Interviewer: The target is a nonstructural protein, or possibly one domain of it: MKLYALHDRKACAFSSFHVERSDAQASRGFADAVRAKDSVFSKYPEDFELVSLCDVHAEYDDLPTHMAVGAMEFRVVLSASQVVSLDAAASGQLSLLKEA

The starting design is an 86-residue minibinder: GLRKAVVVFEKNGRHFEREFEVADDLSEEELRIRYALAASKVIALQLLRDGELVSFDAEFIRRNDDGSMEFLFYPFGITATVSPLN

Computed backbone of the complex, before any changes:
């Protein structure tokens, strides 16, 4: 499991912190949010991205007083621009498939 | 290089402090992002440990004169302060 968030690159802010089992599961939820009616993510797709922040382990006996919080593990998983581009490409592919 | 910082917050009457490392050459904006990430990760891990993790948001509140920064985490109402260590 990993911790994910939405990154607003223009506001330099993170939101919607949540845990998912995999990038694929997190990406599906993010893509749905981008596709939602009146989504701000599809209006400004260059500003928003889904990021992975760290692995999450259920080790609850003791959290250390010093933690190398992965400021170095900020990884872009999927951008709103990529979702919009994939949907545009899929519409073109569907047109081609209708010819069969 | 690296420099040290600390996330501090209270939850259910308990005091939490977690140190972390951040690059020492970051701009103010980059530092704010790293501080928000550190606080969010610490809070998410504590919420998960407590069996309370749901989707949450972090809001930057202010930067203090000592270089510390304050963030509000909702819906939980947790305020975290991230401070540089000397």
């Amino acid at each position: 499991m990993k911790l994910y968030a939405l990154h607003d690159r223009k506001a330099c802010a993170f939101s919607s912190f949540h845990v998912e089992r995999s990038d694929a599961q997190a990406s599906r939820g993010f893509a749905d949010a981008v596709r939602a009616k009146d989504s701000v993510f599809s209006k400004y797709p260059e500003d928003f991205e889904l990021v992975s922040l760290c692995d999450v382990h259920a080790e609850y006996d003791d959290l250390p007083t010093h933690m190398a919080v992965g400021a170095m593990e900020f990884r872009v998983v999927l951008s709103a621009s990529q979702v919009v581009s994939l949907d545009a490409a899929a519409s073109g592919q569907l047109s081609l498939l209708k010819e069969a | 290089g690296l420099r040290k910082a600390v996330v501090v917050f209270e939850k259910n009457g308990r005091h939490f402090e977690r140190e972390f490392e951040v690059a020492d050459d970051l701009s103010e904006e980059e530092l704010r992002i790293r501080y928000a990430l550190a606080a969010s990760k610490v809070i998410a891990l504590q919420l998960l440990r407590d069996g309370e993790l749901v989707s949450f948001d972090a809001e930057f509140i202010r930067r203090n004169d000592d270089g510390s920064m304050e963030f509000l985490f909702y819906p939980f109402g947790i305020t975290a302060t991230v401070s540089p260590l000397n």

How does it sit?

Designer: The binder's first helix, from Glu29 to Arg49, lies across a largely hydrophobic target surface that includes Leu3, Cys12, Phe14, Phe17, Leu53 and Val56. On one side, the binder's second strand pairs with the backbone of target Thr65 and Met67. On the other, its third strand pairs with target Ser16 and Phe17. Every structure and binding outcome here is a computed prediction, not a measurement.

Interviewer: Ser40, in the binder's helix, rests against target Phe17. Does S40T disrupt association?

Designer: Yes, predicted association is severely disrupted, and no reliable pose emerges. Threonine adds a methyl group close to the backbone, which this particular parent may struggle to accommodate. The starting design remains the parent.

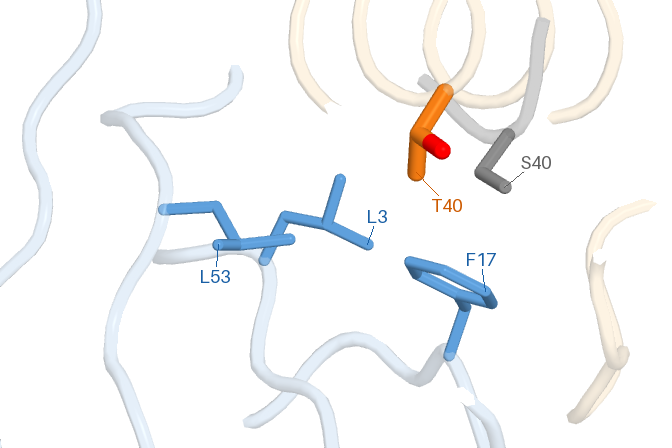
S40T near target Leu3, Phe17 and Leu53, with the old side chain gray, the new one orange and target residues blue. Dashes in these pictures mark polar contacts in a single prediction; the text counts only contacts that most of the models share.

Interviewer: Further along the helix, Ala44 touches target Leu3, and Leu45 touches target Val56. Would A44E with L45I leave binding unaffected?

Designer: No, predicted binding drops sharply, with no trustworthy pose, so both are discarded. Glutamate may force a charge into a small hydrophobic space, but isoleucine's branching could also be responsible.

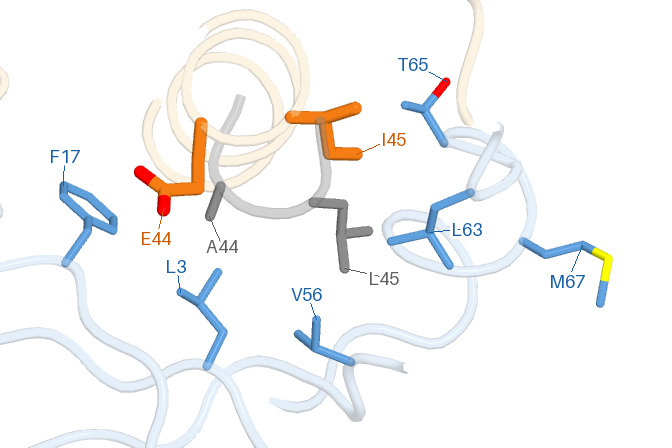
A44E and L45I with target Leu3, Phe17 and Val56.

Interviewer: Helix residue Arg32 only grazes target Ala11 and Cys12. Does the R32S variant bind more tightly than the parent?

Designer: No, modelled binding is essentially unchanged, and the parent stays. Serine makes no lasting contact, while binder Arg34 picks up target Met72. The arginine at 32 probably contributes little.

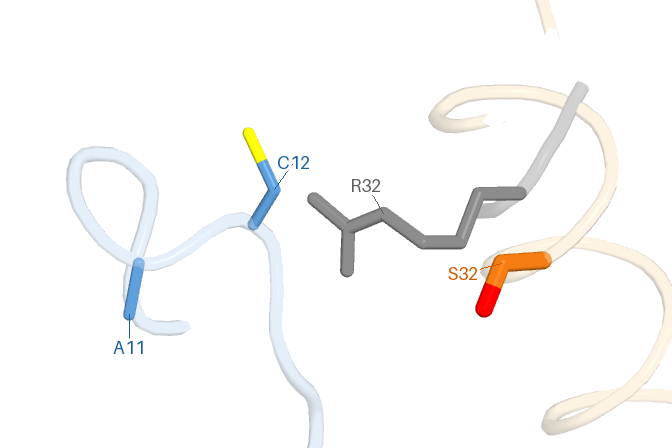
R32S beside target Ala11 and Cys12.

Interviewer: In the same helix, Ile33 sits against target Cys12 and Phe14, and Ala38 brushes target Val69. Is binding preserved with I33F and A38L?

Designer: No, it's predicted to be reduced, so neither is kept. Phe33 holds target Cys12 but loses Phe14, and Leu38 reaches target Met72. The ring may fit less snugly than isoleucine, though either mutation could carry the cost.

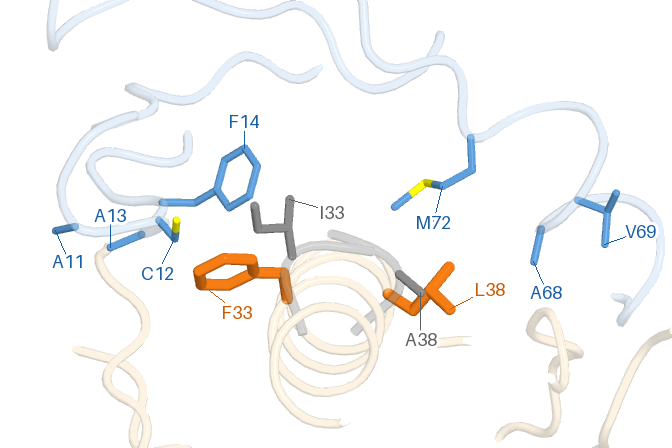
I33F and A38L with target Cys12, Phe14, Val69 and Met72.

Interviewer: Leu37, mid-helix, nestles against target Phe14 and Leu53. Does L37Q disrupt association?

Designer: Yes, badly, according to the prediction, and the variant finds no convincing pose. Burying a polar amide between hydrophobic side chains probably leaves its hydrogen-bonding needs unmet. Leucine stays.

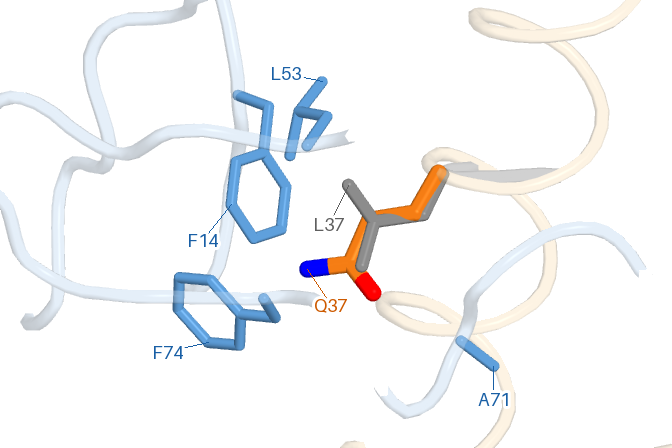
L37Q laid onto the parent's pose, near target Phe14 and Leu53.

Interviewer: Arg18, on the binder's second strand, touches target Leu63 and hydrogen-bonds to the backbone of target Pro64. Would R18H leave binding unaffected?

Designer: Yes, it's expected to be essentially unaffected. Histidine makes both contacts too, suggesting that arginine's length and charge are dispensable here. Without a gain, the parent stands.

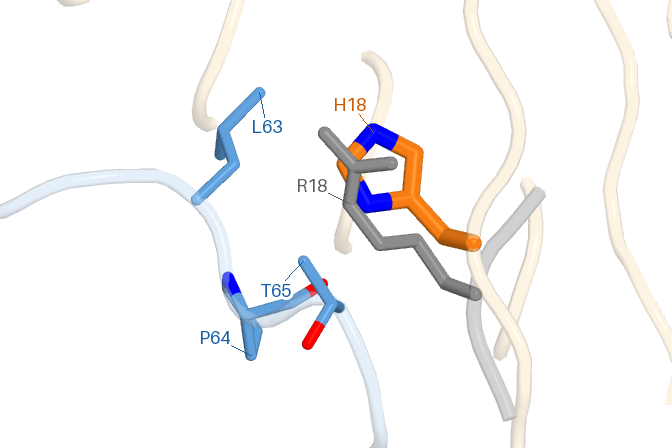
R18H with target Leu63, Pro64 and Thr65.

Interviewer: Glu29, early in the helix, leans on target Cys12. Does the E29D variant bind more tightly?

Designer: No, computed binding is about the same, so it isn't adopted. The shorter aspartate lets go of target Cys12. Elsewhere, binder Lys4 and Glu21 gain target His66 and Ala68 respectively, while binder Leu53 loses target Val19. These look like interchangeable edge contacts.

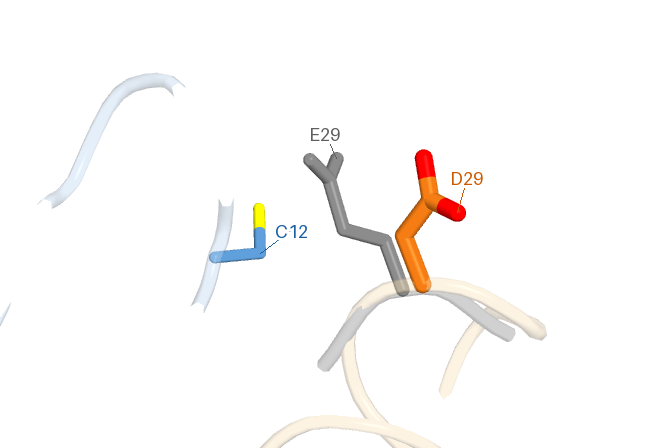
E29D beside target Cys12.

Interviewer: Back to Leu37 and its target neighbours Phe14 and Leu53. Is binding preserved in L37N?

Designer: No, it's greatly reduced in the prediction, with no dependable pose, and the parent is retained. Asparagine roughly shares leucine's shape but is polar. Together with glutamine, that suggests this spot needs hydrophobic character.

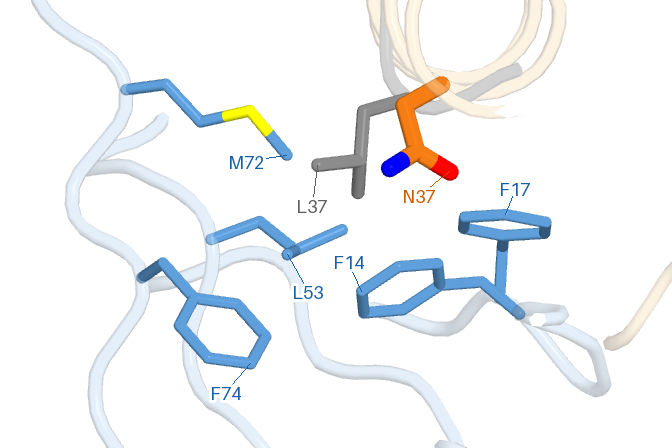
L37N among target Phe14, Phe17 and Leu53.

Interviewer: Lys11, on the binder's first strand, has no persistent target contact. Does K11R disrupt association?

Designer: No, predicted association is promoted, and this becomes the parent. Arg11 makes no persistent contact either. Binder Arg34 gains target Met72, but that also happens with R32S without benefit, so the contacts don't explain the improvement.

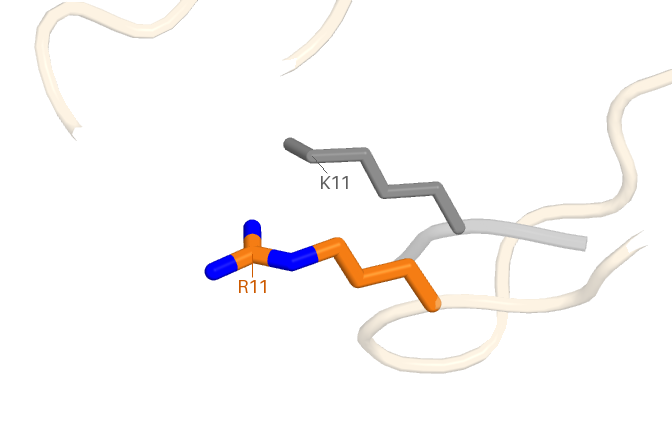
K11R, with no target residue close enough to draw.

Interviewer: In this parent, Arg49 on the helix skims the target loop from Tyr60 to Leu63. Would R49K leave binding unaffected?

Designer: Yes, essentially unaffected in the model, so arginine stays. Lysine settles against target Asp61. Both side chains are long and positive, and presumably suit this acidic loop similarly.

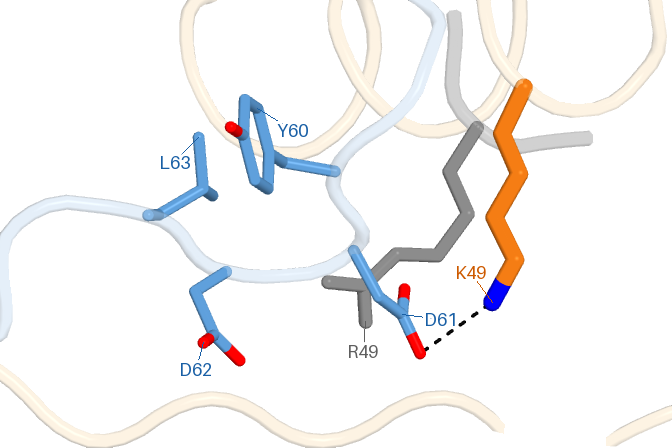
R49K with target Tyr60, Asp61, Asp62 and Leu63.

Interviewer: Binder loop residue Val54 lightly touches target Phe17. Phe56, on the third strand, packs against that ring and pairs with the backbone of target Ser16 and Phe17. Does V54Y with F56E bind more tightly?

Designer: No, predicted binding is far weaker, and both are dropped. Tyr54 still only brushes target Phe17, while Glu56 loses the packing and strand pairing. Binder Leu48 gains target Val19, but binder Glu21 and Arg34 lose contacts. Replacing an aromatic anchor with a charge is the likelier cause, though tyrosine may contribute.

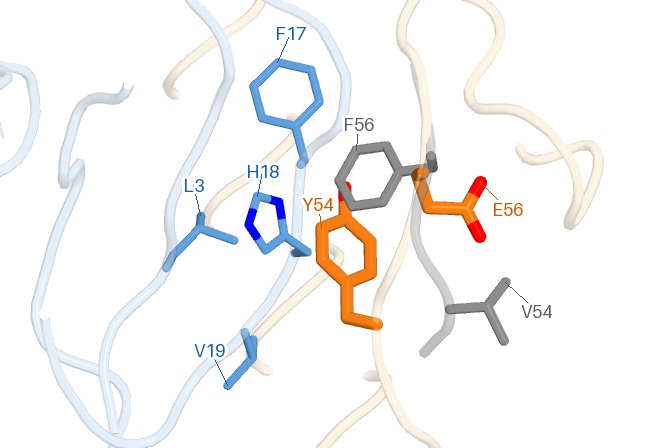
V54Y and F56E with target Leu3, Phe17, His18 and Val19.

Interviewer: Val22, on the second strand, grazes target Val69 and Met72, while helix residue Ala36 has no regular partner. Is binding preserved with V22I and A36E?

Designer: Preserved and improved, the prediction says, so both join K11R in the parent. Ile22 brushes target Met67, and Glu36 brushes target Phe14 and Phe17. Binder Arg49 gains a salt bridge to target Asp61, while binder Phe20 loses target Met67 and binder Glu21 loses its hydrogen bond to target His66. A subtle reseating may be responsible, but neither mutation can be credited alone.

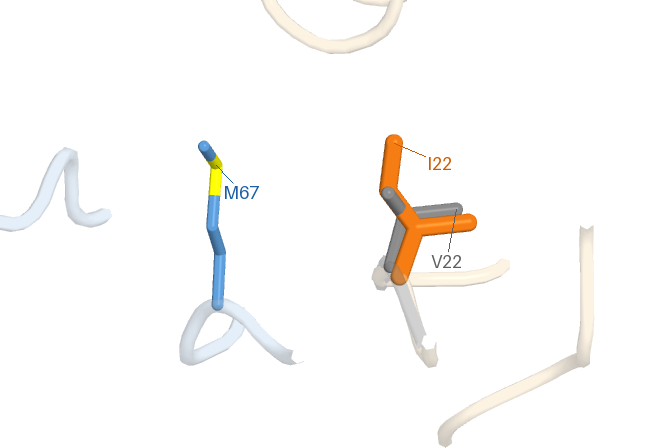
V22I near target Met67, with the old binder laid onto the new pose.

Interviewer: Helix residue Arg34 now touches target Ala71 and Met72, hydrogen-bonding to the Ala71 backbone. Val54 packs against target Val19 and pairs with its backbone. Does R34M with V54A disrupt association?

Designer: Yes, modelled association is heavily disrupted, so neither carries forward. Met34 has no stable partner and Ala54 merely grazes target Phe17, although binder Phe20 regains target Met67. Methionine lacks arginine's hydrogen-bond donors, and alanine favors extended backbones less than valine does. Either could matter.

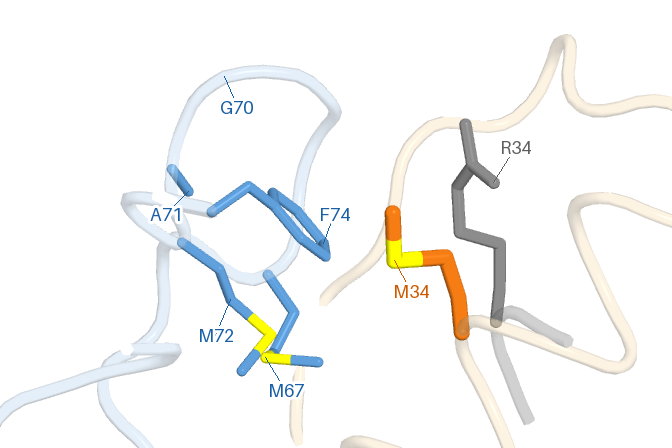
R34M with target Met67, Ala71 and Met72.

Interviewer: Ser40 still rests on target Phe17, and Leu45 now only skims target His57, Ala58, Tyr60 and Asp61. Would S40T with L45H leave binding unaffected?

Designer: Yes, predicted binding is essentially unaffected, and the parent stays. Thr40 keeps target Phe17, and His45 meets target Val56. Binder Arg18 gains target Leu63, while binder Arg34 loses its bond to target Ala71 and binder Val54 its packing on target Val19. Threonine's earlier cost evidently depends on context. Either histidine or the inherited mutations may offset it.

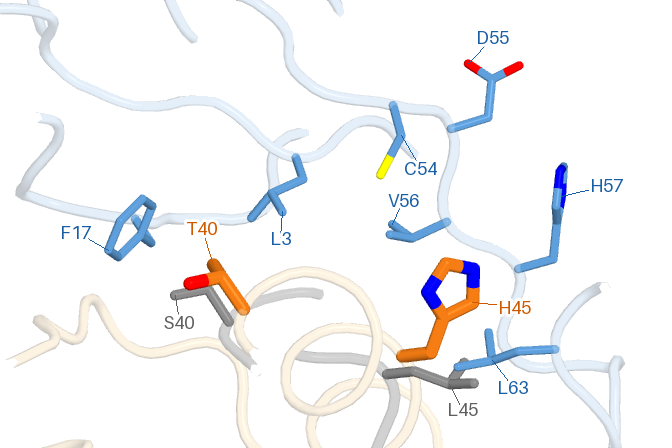
S40T and L45H with target Leu3, Phe17, Val56 and His57.

Interviewer: With Leu45 still skimming that target loop, does L45P alone bind more tightly?

Designer: Yes, it's predicted to bind more tightly and becomes the parent. Pro45 packs against target Val56. Binder Lys41 gains a hydrogen bond to the backbone of target Glu73, and binder Arg18 gains target Leu63, though binder Arg34 loses its bond to target Ala71. Histidine reaches Val56 too, so that contact seems insufficient as an explanation. Proline usually distorts helices, and here a bend might improve the fit.

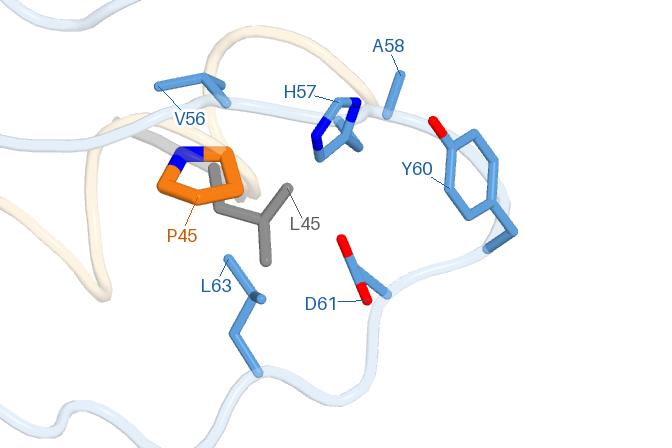
L45P with target Val56, His57, Ala58 and Tyr60.

Interviewer: Arg49 now lies against target Ala58. Is binding preserved with R49K in this parent?

Designer: Yes, it's expected to be essentially preserved, and arginine is kept. Lysine hydrogen-bonds to the backbone of target Asp61, and binder Arg18 gains target Thr65. Again, either positive side chain seems to serve.

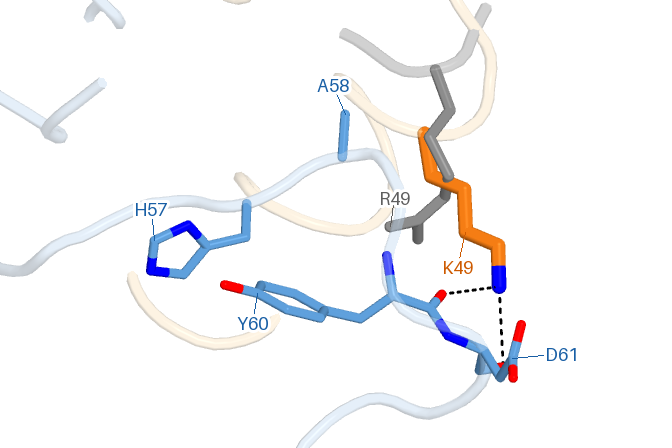
R49K with target His57, Ala58, Tyr60 and Asp61.

Interviewer: Which design is best overall?

Designer: The one carrying K11R, V22I, A36E and L45P. It has a confidently modelled interface and is predicted to bind far better than the start: GLRKAVVVFERNGRHFEREFEIADDLSEEELRIRYELAASKVIAPQLLRDGELVSFDAEFIRRNDDGSMEFLFYPFGITATVSPLN

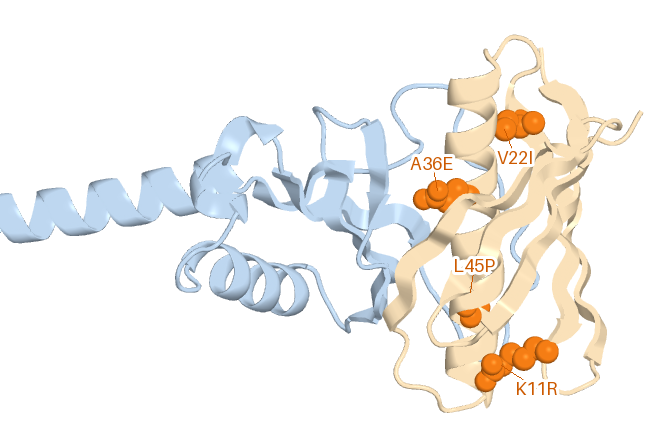
The final complex, with the target pale blue, the binder pale orange and side chains that differ from the start as orange spheres.

Interviewer: What does this target want from a binder?

Designer: The predictions favor a largely hydrophobic helix face. Binder Ile33 covers target Cys12 and Phe14, and Leu37 covers target Phe14, Phe17 and Leu53. Small binder residues, Ser40 and Ala44, fit against target Phe17 and Leu3, while Pro45 and Leu48 meet target Val56. Binder Lys41 lays its long chain on target Leu53, Cys54 and Met67, and bonds to the target backbone.

They also favor strand pairing, with binder Val54 and aromatic Phe56 matched to target Val19 and Phe17. Binder positions 18, 29, 32 and 49 tolerate the polar swaps tried. The clearest thing to avoid is a polar amide at 37. Glutamate at 44 or 56, a ring at 33, and giving up Arg34 or Val54 are also suspect, though that evidence comes only from paired mutations.